The surface that this antibody Fv covers on its target, a PqqD family protein from Bacillaceae, spans helices, strands and their connecting loops, and mixes hydrophobic side chains with acidic ones.

Target sequence: MKYAQNLFVNYRVINNTTYVVLKEDAFILDEVGQLIWKEIGDGNTLENVITSVKETYKINHSNIDHIEKDIEDFINDLLNNKLIEAIS

Starting Fv: VH: EVQLVQSGAEVKKPGSSVKVSCKASGGSFDLLKLSWVRQAPGQGLEWMGGIDLLVDRINYAQKFQGRVTITADESTSTAYMELSSLRSEDTAVYYCARAYPLSNVLVSWGQGTLVTVSS VL: NFMLTQPHSVSESPGKTVTISCTRSSGRINGGYLYWYQQRPGSAPTTVIYRDGQRPSGVPDRFSGSIDSSSNSASLTISGLKTEDEADYYCQSVGDNPYTAVFGGGTKLTVL

Predicted starting complex, target first:
């Protein structure tokens, strides 16, 4: 399963705060959220996004599962808000 | 599952400082995101600041900027919040709380530490 | 800076439904960043809703959350009200900076 950014979402920086905007709804992205958004791009898998986050922050602990779950939950939140779409 | 145990109640004089500890167990300390939240008697919750150990970032609420210092000691898996120049208005229960990374939801709360500031 | 305004108190009978509002004073309410906490007397708060309408494990489905962009507000709805639901409820959002947080003033729910 791959995910891609919704084509109608606008990425904006206002007063040093990053937003993704769909219609009248704005969603704030923190630093890790910005990386995830970038890694999704025009198509990527959850596994590759998780790998990119782990590599960027050099995460290799046995306790990694709660980071992977939080990334999955965040991507599901983006999907539920139509900010990204599932593609084949 | 992360569990948070805070230091005991303190009585302080105006003008002094207090340092509250928050010992974490059941998770990797270097991946934790912790917030400090206080509650004055009969009042609501007030966010003071937080530390994100994954990205090595500390932020303070503007109201407390210059009086609050948040630190962490990885060797003891303990975070600290120090509030200086105490006033009677700083009498409150001080909580540490763990946020999920990325989501900022506060999912595990310490038991609270009562700090009483009186002359 | 903005404020989150909640009613000071609400009350309702067991078995009924109550709704607690949370209105943002300036700027648009941030979808995906609205949380609700329950605090019983003498206890630390616990999370009952995160990301606008999601429930942590163990929170019964009679708790629900929603966002209303037209009124710039969020709502916590508790159906099938039980006496154990009597508590203070706080909404929370991210601040103007995603590393900060803003709490609402809190709502005392009385179950009569």
């Amino acid at each position: 399963m791959k995910y891609a950014q919704n084509l109608f979402v606008n990425y904006r920086v206002i007063n040093n705060t990053t937003y993704v905007v769909l219609k009248e709804d704005a969603f704030i992205l923190d630093e890790v959220g910005q990386l995830i958004w970038k890694e999704i791009g025009d198509g990527n898998t959850l596994e590759n996004v998780i790998t990119s986050v782990k590599e960027t922050y050099k995460i290799n602990h046995s306790n990694i599962d709660h980071i992977e779950k939080d990334i999955e939950d965040f991507i599901n939140d983006l999907l539920n808000n139509k900010l990204i779409e599932a593609i084949s | 599952e992360v569990q948070l145990v805070q230091s005991g109640a303190e009585v302080k004089k105006p003008g002094s400082s207090v340092k509250v500890s928050c010992k974490a167990s059941g998770g990797s300390f270097d991946l934790l995101k912790l917030s400090w939240v206080r509650q004055a008697p009969g009042q609501g919750l007030e966010w003071m600041g937080g530390i994100d150990l994954l990205v090595d970032r500390i932020n303070y609420a503007q109201k407390f900027q210059g009086r609050v210092t948040i630190t962490a000691d990885e060797s003891t898996s303990t975070a600290y919040m120090e509030l200086s120049s105490l006033r009677s208005e700083d009498t409150a229960v001080y909580y540490c709380a763990r946020a999920y990374p990325l989501s900022n939801v506060l999912v595990s709360w310490g038991q609270g530490t009562l700090v009483t500031v009186s002359s | 800076n903005f404020m989150l305004t909640q009613p000071h108190s609400v009350s309702e009978s067991p078995g009924k439904t109550v709704t607690i509002s949370c209105t943002r004073s300036s700027g648009r309410i941030n979808g995906g960043y609205l949380y609700w906490y329950q605090q019983r007397p003498g206890s630390a708060p616990t999370t009952v809703i995160y990301r606008d309408g999601q429930r942590p494990s163990g929170v019964p489905d009679r708790f629900s959350g929603s966002i209303d962009s037209s009124s710039n507000s969020a709502s916590l709805t508790i159906s099938g009200l039980k006496t154990e639901d009597e508590a203070d409820y706080y909404c929370q959002s991210v601040g103007d900076n995603p590393y900060t947080a803003v709490f609402g003033g809190g709502t005392k729910l009385t179950v009569l």

Binder residues carry the prefix H: (heavy chain) or L: (light chain), target residues carry none, and numbering is sequential along each chain. Each mutant is compared with the parent sequence, the best design up to that point. All structures and binding effects here are computed, not measured.

## Mutant 1

Prediction places H:Tyr100Arg level with the parent sequence. In CDR-H3, the tyrosine rests against Asp70, whereas the arginine only grazes it, so a positive charge near this acid brings no evident benefit. The tyrosine stays.

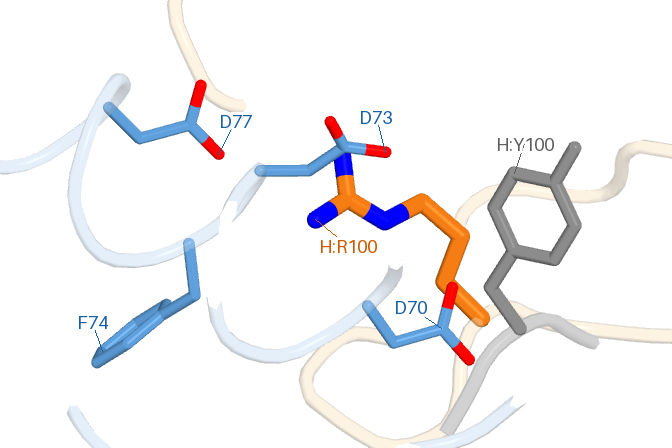
H:Tyr100Arg beside Asp70, Asp73, Phe74 and Asp77, with the old side chain gray, the new one orange and target residues blue. In every panel, a dashed line is a polar contact in that particular model; the text follows the consensus of the predictions, so the two can differ.

## Mutant 2

With H:Ser28Phe, H:Leu102Ala and L:Asn30Asp in place, predicted binding is weaker, and the changes are dropped. No reliable pose emerges. In the parent sequence, H:Ser28 and L:Asn30 scarcely reach the target, while H:Leu102 nestles among Val32, Ile36, Ile71 and Phe74. Alanine may leave that hydrophobic patch unfilled, although its effect is not isolated.

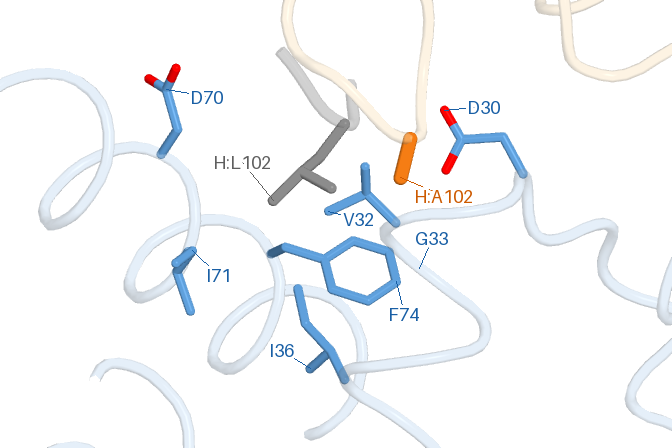
H:Leu102Ala with target Val32, Ile36, Ile71 and Phe74.

## Mutant 3

With H:Pro101Tyr applied, binding is expected to be roughly maintained. This CDR-H3 position exchanges contact with His66 and Ile67 for Val32 and Asp70. Asp70, however, loses its hydrogen bond to the H:Leu102 backbone and its salt bridge to L:Arg51. Gains and losses may cancel, and the proline remains.

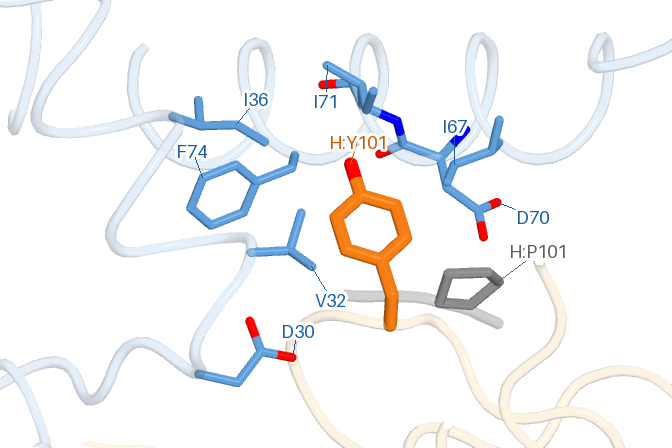
H:Pro101Tyr with target Val32, Ile67 and Asp70.

## Mutant 4

In terms of predicted binding, H:Ser28Ala, H:Tyr100Lys and L:Gly95Phe make the binder far superior to the parent sequence. The pose shifts. In CDR-L3, where glycine merely brushes Ile28, phenylalanine offers a broad ring to Phe27 and Asp77. H:Lys100 forms a salt bridge with Asp73, and H:Ala28 settles against His61. Asp70 pairs with H:Arg98 and releases L:Arg51 and H:Leu102. No single change can be credited, and all three are carried forward.

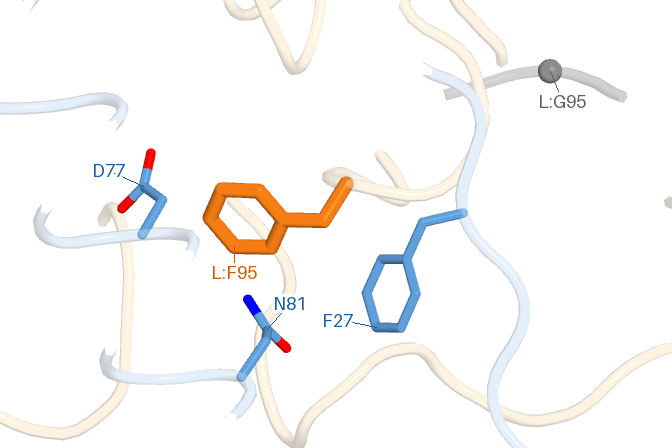
L:Gly95Phe with target Phe27, Asp77 and Asn81, the old binder superposed on the new pose.

## Mutant 5

Under H:Ala28Ser, H:Lys33Arg and H:Pro101Leu, the modelled interface becomes stronger. The restored CDR-H1 serine keeps His61 and adds hydrogen bonds to the Asn63 backbone. H:Arg33 forms a salt bridge with Asp30, which the shorter lysine hardly reaches in the shifted pose. Where proline leans on Asp70, H:Leu101 offers it a backbone hydrogen bond, which proline cannot donate, and also contacts Ile67. The three enter the parent sequence together.

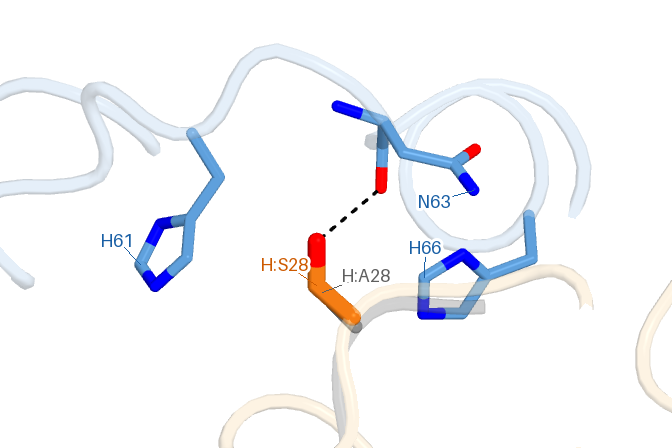
H:Ala28Ser with target His61, Asn63 and His66.

## Mutant 6

The form carrying H:Arg98His, L:Gly32Tyr and L:Pro98Asn is predicted to grip the target less tightly. Histidine loses the salt bridge to Asp70, and asparagine gives up the proline's contacts with Ile28, Leu29 and Asp30. L:Tyr32 reaches Phe27 and Asp77, apparently without compensating, and the set is discarded.

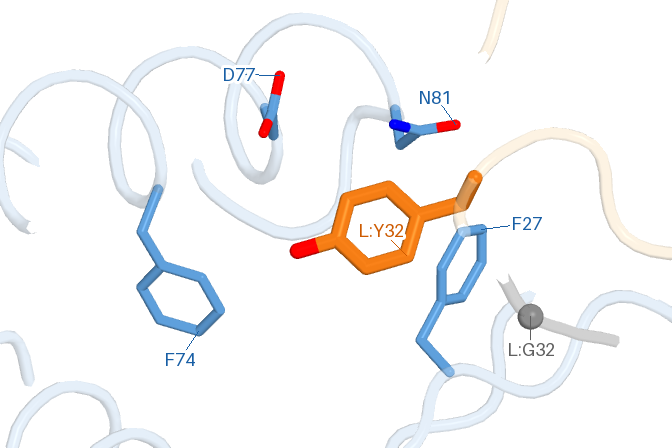
L:Gly32Tyr with target Phe27, Phe74, Asp77 and Asn81, the old binder superposed on the new pose.

## Mutant 7

Computation places L:Arg51Lys about level with the parent sequence. The CDR-L2 arginine pairs with Asp77, while lysine only skims Phe27 and Asn81. That salt bridge therefore seems dispensable, though the arginine is retained.

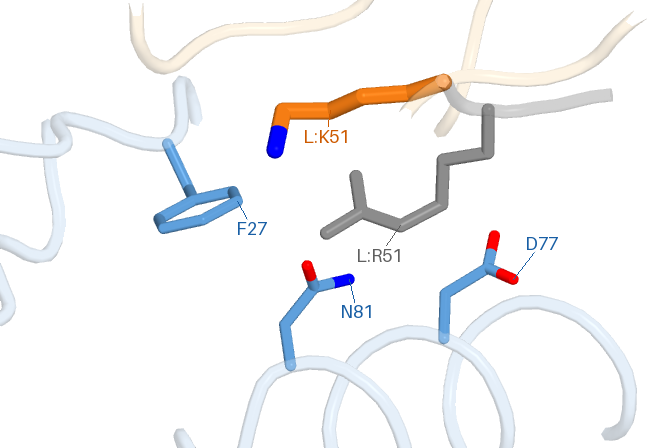
L:Arg51Lys with target Phe27, Asp77 and Asn81.

## Mutant 8

With H:Arg33Tyr in place, predicted binding is far weaker. The neutral ring loses the salt bridge to Asp30 and finds no lasting partner, while L:Arg28 parts from Glu24 and H:Leu102 from Ile71. The arginine, which probably anchors CDR-H1 through its charge, is kept.

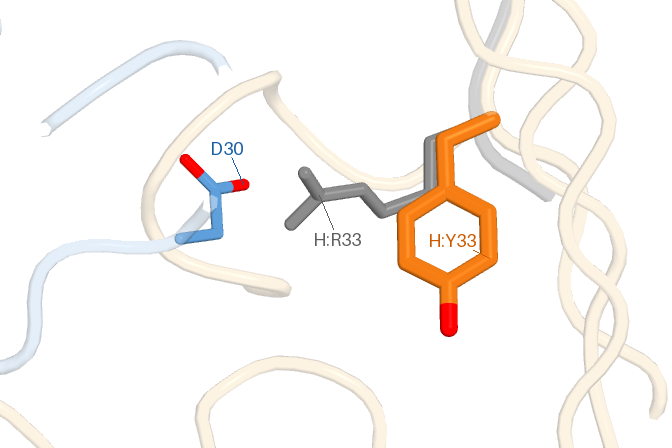
H:Arg33Tyr with target Asp30.

## Mutant 9

With H:Ser28Thr, H:Leu31Glu and L:Tyr99Arg applied, binding is expected to be reduced. Threonine lacks the serine's hydrogen bonds to Asn63, and glutamate abandons Ile59 while bringing a like charge near Asp65. L:Arg99 gains a salt bridge with Asp30 but forfeits a hydrogen bond to the Glu31 backbone. The losses appear to dominate, and none of the changes is adopted.

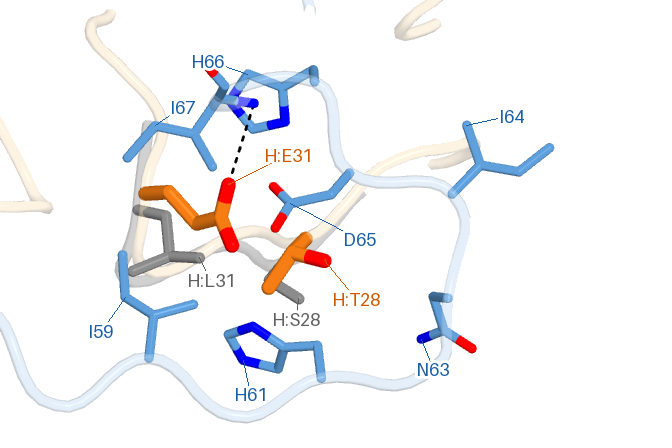
H:Leu31Glu and H:Ser28Thr with target Ile59, His61, Asn63, Asp65 and Ile67.

## Mutant 10

In terms of computed binding, H:Leu54Asn makes the binder far inferior. The CDR-H2 leucine lies against Tyr57 and Ile59, a largely nonpolar surface that a small amide presumably suits poorly. The mutant yields no dependable pose to confirm this, and leucine stays.

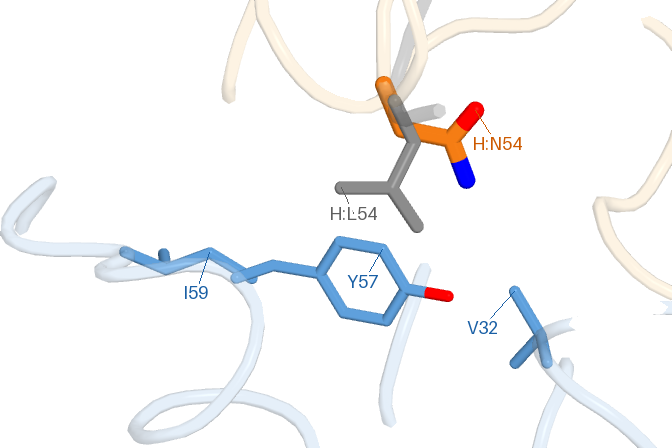
H:Leu54Asn with target Val32, Tyr57 and Ile59.

## Mutant 11

Under H:Leu54Phe, H:Leu102Tyr and L:Arg28Lys, the modelled interface becomes neither clearly stronger nor weaker. Phenylalanine keeps Tyr57 and Ile59 and adds Val32 and Ile67. Tyrosine leaves Val32, Ile36 and Ile71, but retains Phe74, meets Asp70 and Asp73, and hydrogen-bonds to Asp77. Lysine preserves the CDR-L1 salt bridge with Glu24. The aromatics seem tolerated in this combination, and the parent sequence stands.

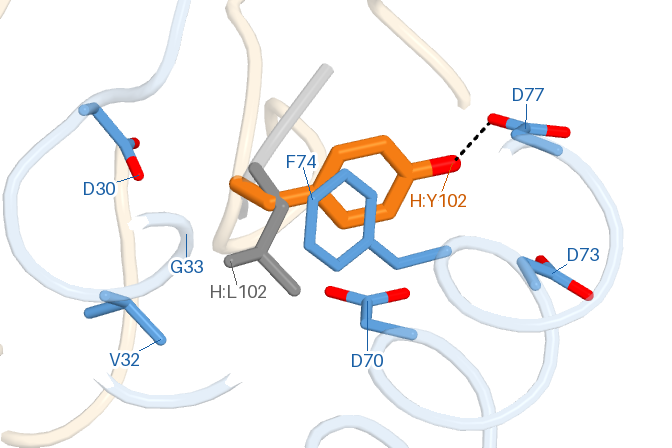
H:Leu102Tyr with target Val32, Asp70, Asp73, Phe74 and Asp77.

## Mutant 12

The H:Arg57Ile form is predicted to grip the target more tightly, and becomes the parent sequence. Neither residue at this CDR-H2 position makes a persistent target contact. Elsewhere, H:Lys100 lies less closely against Asp73 and L:Arg51 loses its salt bridge with Asp77. The contacts do not explain the gain.

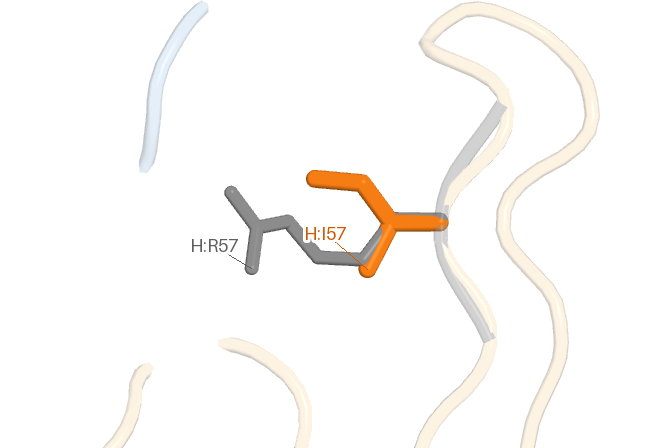
H:Arg57Ile, with no target residue near enough to draw.

## Mutant 13

Prediction ranks H:Leu31Glu, now on its own, below the parent sequence. Leucine contacts Ile59, His61 and Ile67, of which glutamate keeps only Ile67. Its new hydrogen bonds to the His66 and Ile67 backbone probably cannot offset the lost packing and repulsion from Asp65. Neighbouring H:Ser28 also loses its bond to Asn63. Leucine is retained.

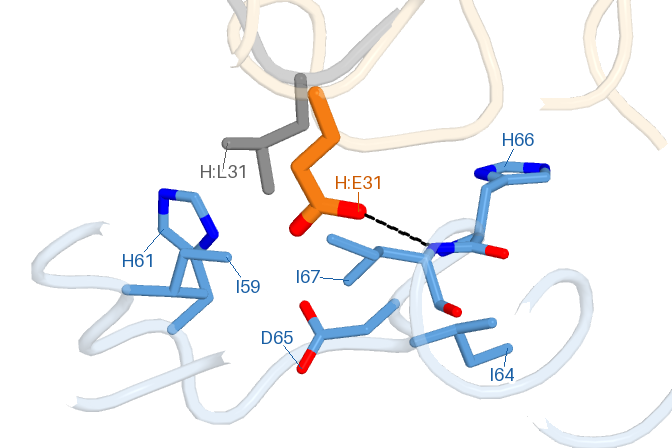
H:Leu31Glu with target Ile59, His61, Asp65, His66 and Ile67.

## Mutant 14

With H:Asp30Asn, H:Leu101Glu and L:Tyr50Arg in place, computed binding is weaker. Asparagine loses the aspartate's hydrogen bond and packing with His61. H:Glu101 still engages Ile67 and Asp70, but brings its negative charge near the target's Asp30. A new salt bridge from framework residue L:Arg50 to Asp77 seems insufficient in return, and the changes are set aside.

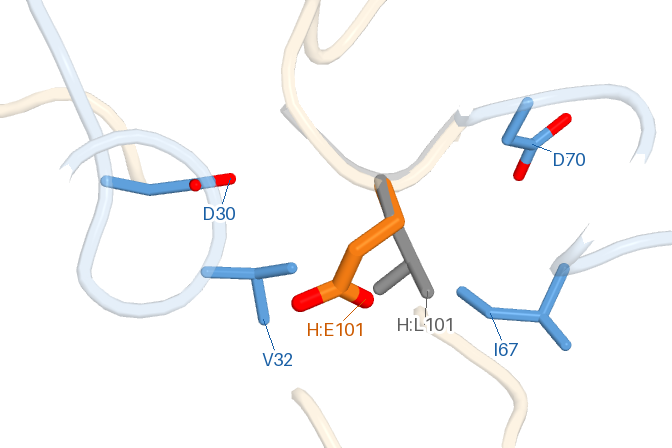
H:Leu101Glu with target Asp30, Val32, Ile67 and Asp70.

## Mutant 15

With H:Arg33Glu, H:Leu54Ile and H:Leu101Ala applied, binding is expected to be greatly reduced, and the parent sequence is kept. Without a trustworthy pose, the reasons are conjectural. Glutamate may repel Asp30, the arginine's partner, alanine may fall short of Ile67, and isoleucine may fit Tyr57 and Ile59 differently from leucine.

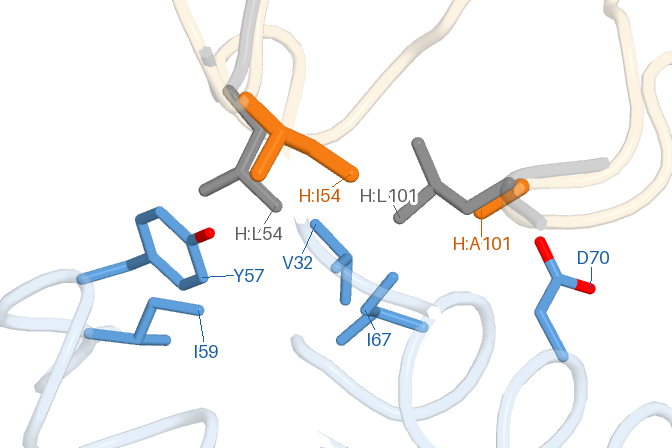
H:Leu101Ala and H:Leu54Ile with target Val32, Tyr57, Ile59, Ile67 and Asp70.

## The resulting interface

The best design overall is mutant 12, predicted to bind far better than the starting Fv, from which it differs by H:Lys33Arg, H:Arg57Ile, H:Tyr100Lys, H:Pro101Leu and L:Gly95Phe.

Its sequence: VH: EVQLVQSGAEVKKPGSSVKVSCKASGGSFDLLRLSWVRQAPGQGLEWMGGIDLLVDIINYAQKFQGRVTITADESTSTAYMELSSLRSEDTAVYYCARAKLLSNVLVSWGQGTLVTVSS VL: NFMLTQPHSVSESPGKTVTISCTRSSGRINGGYLYWYQQRPGSAPTTVIYRDGQRPSGVPDRFSGSIDSSSNSASLTISGLKTEDEADYYCQSVFDNPYTAVFGGGTKLTVL

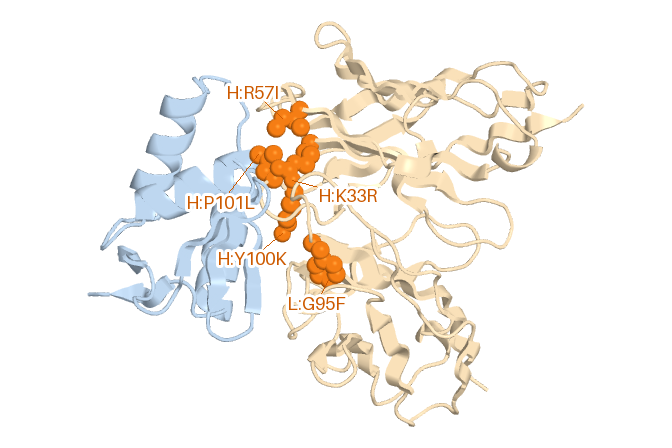
The final complex, with the target pale blue, the binder pale orange and side chains that differ from the start as orange spheres.

The predictions favor sizeable hydrophobic side chains at four heavy-chain positions: H:Leu31 against Ile59, His61 and Ile67; H:Leu54 against Tyr57 and Ile59; H:Leu101 against Ile67; and H:Leu102 among Val32, Ile36, Ile71 and Phe74. Around these, they favor positive charges facing the target's acids, most clearly H:Arg33 at Asp30, together with H:Arg98 at Asp70, H:Lys100 at Asp73 and L:Arg28 at Glu24.

H:Ser28 and H:Asp30 supply hydrogen bonds to Asn63 and His61, while L:Tyr33, L:Pro98 and L:Tyr99 cover the stretch from Phe27 to Glu31. H:Ile57 and L:Phe95 also belong to the favored design, though neither is among its main final contacts.

The predictions argue against a small polar residue in place of H:Leu54, loss of the positive charge at H:Arg33, and acids introduced near the target's Asp65 or Asp30. Less certainly, since the evidence comes from combined changes, they also disfavor shortening either H:Leu101 or H:Leu102 to alanine.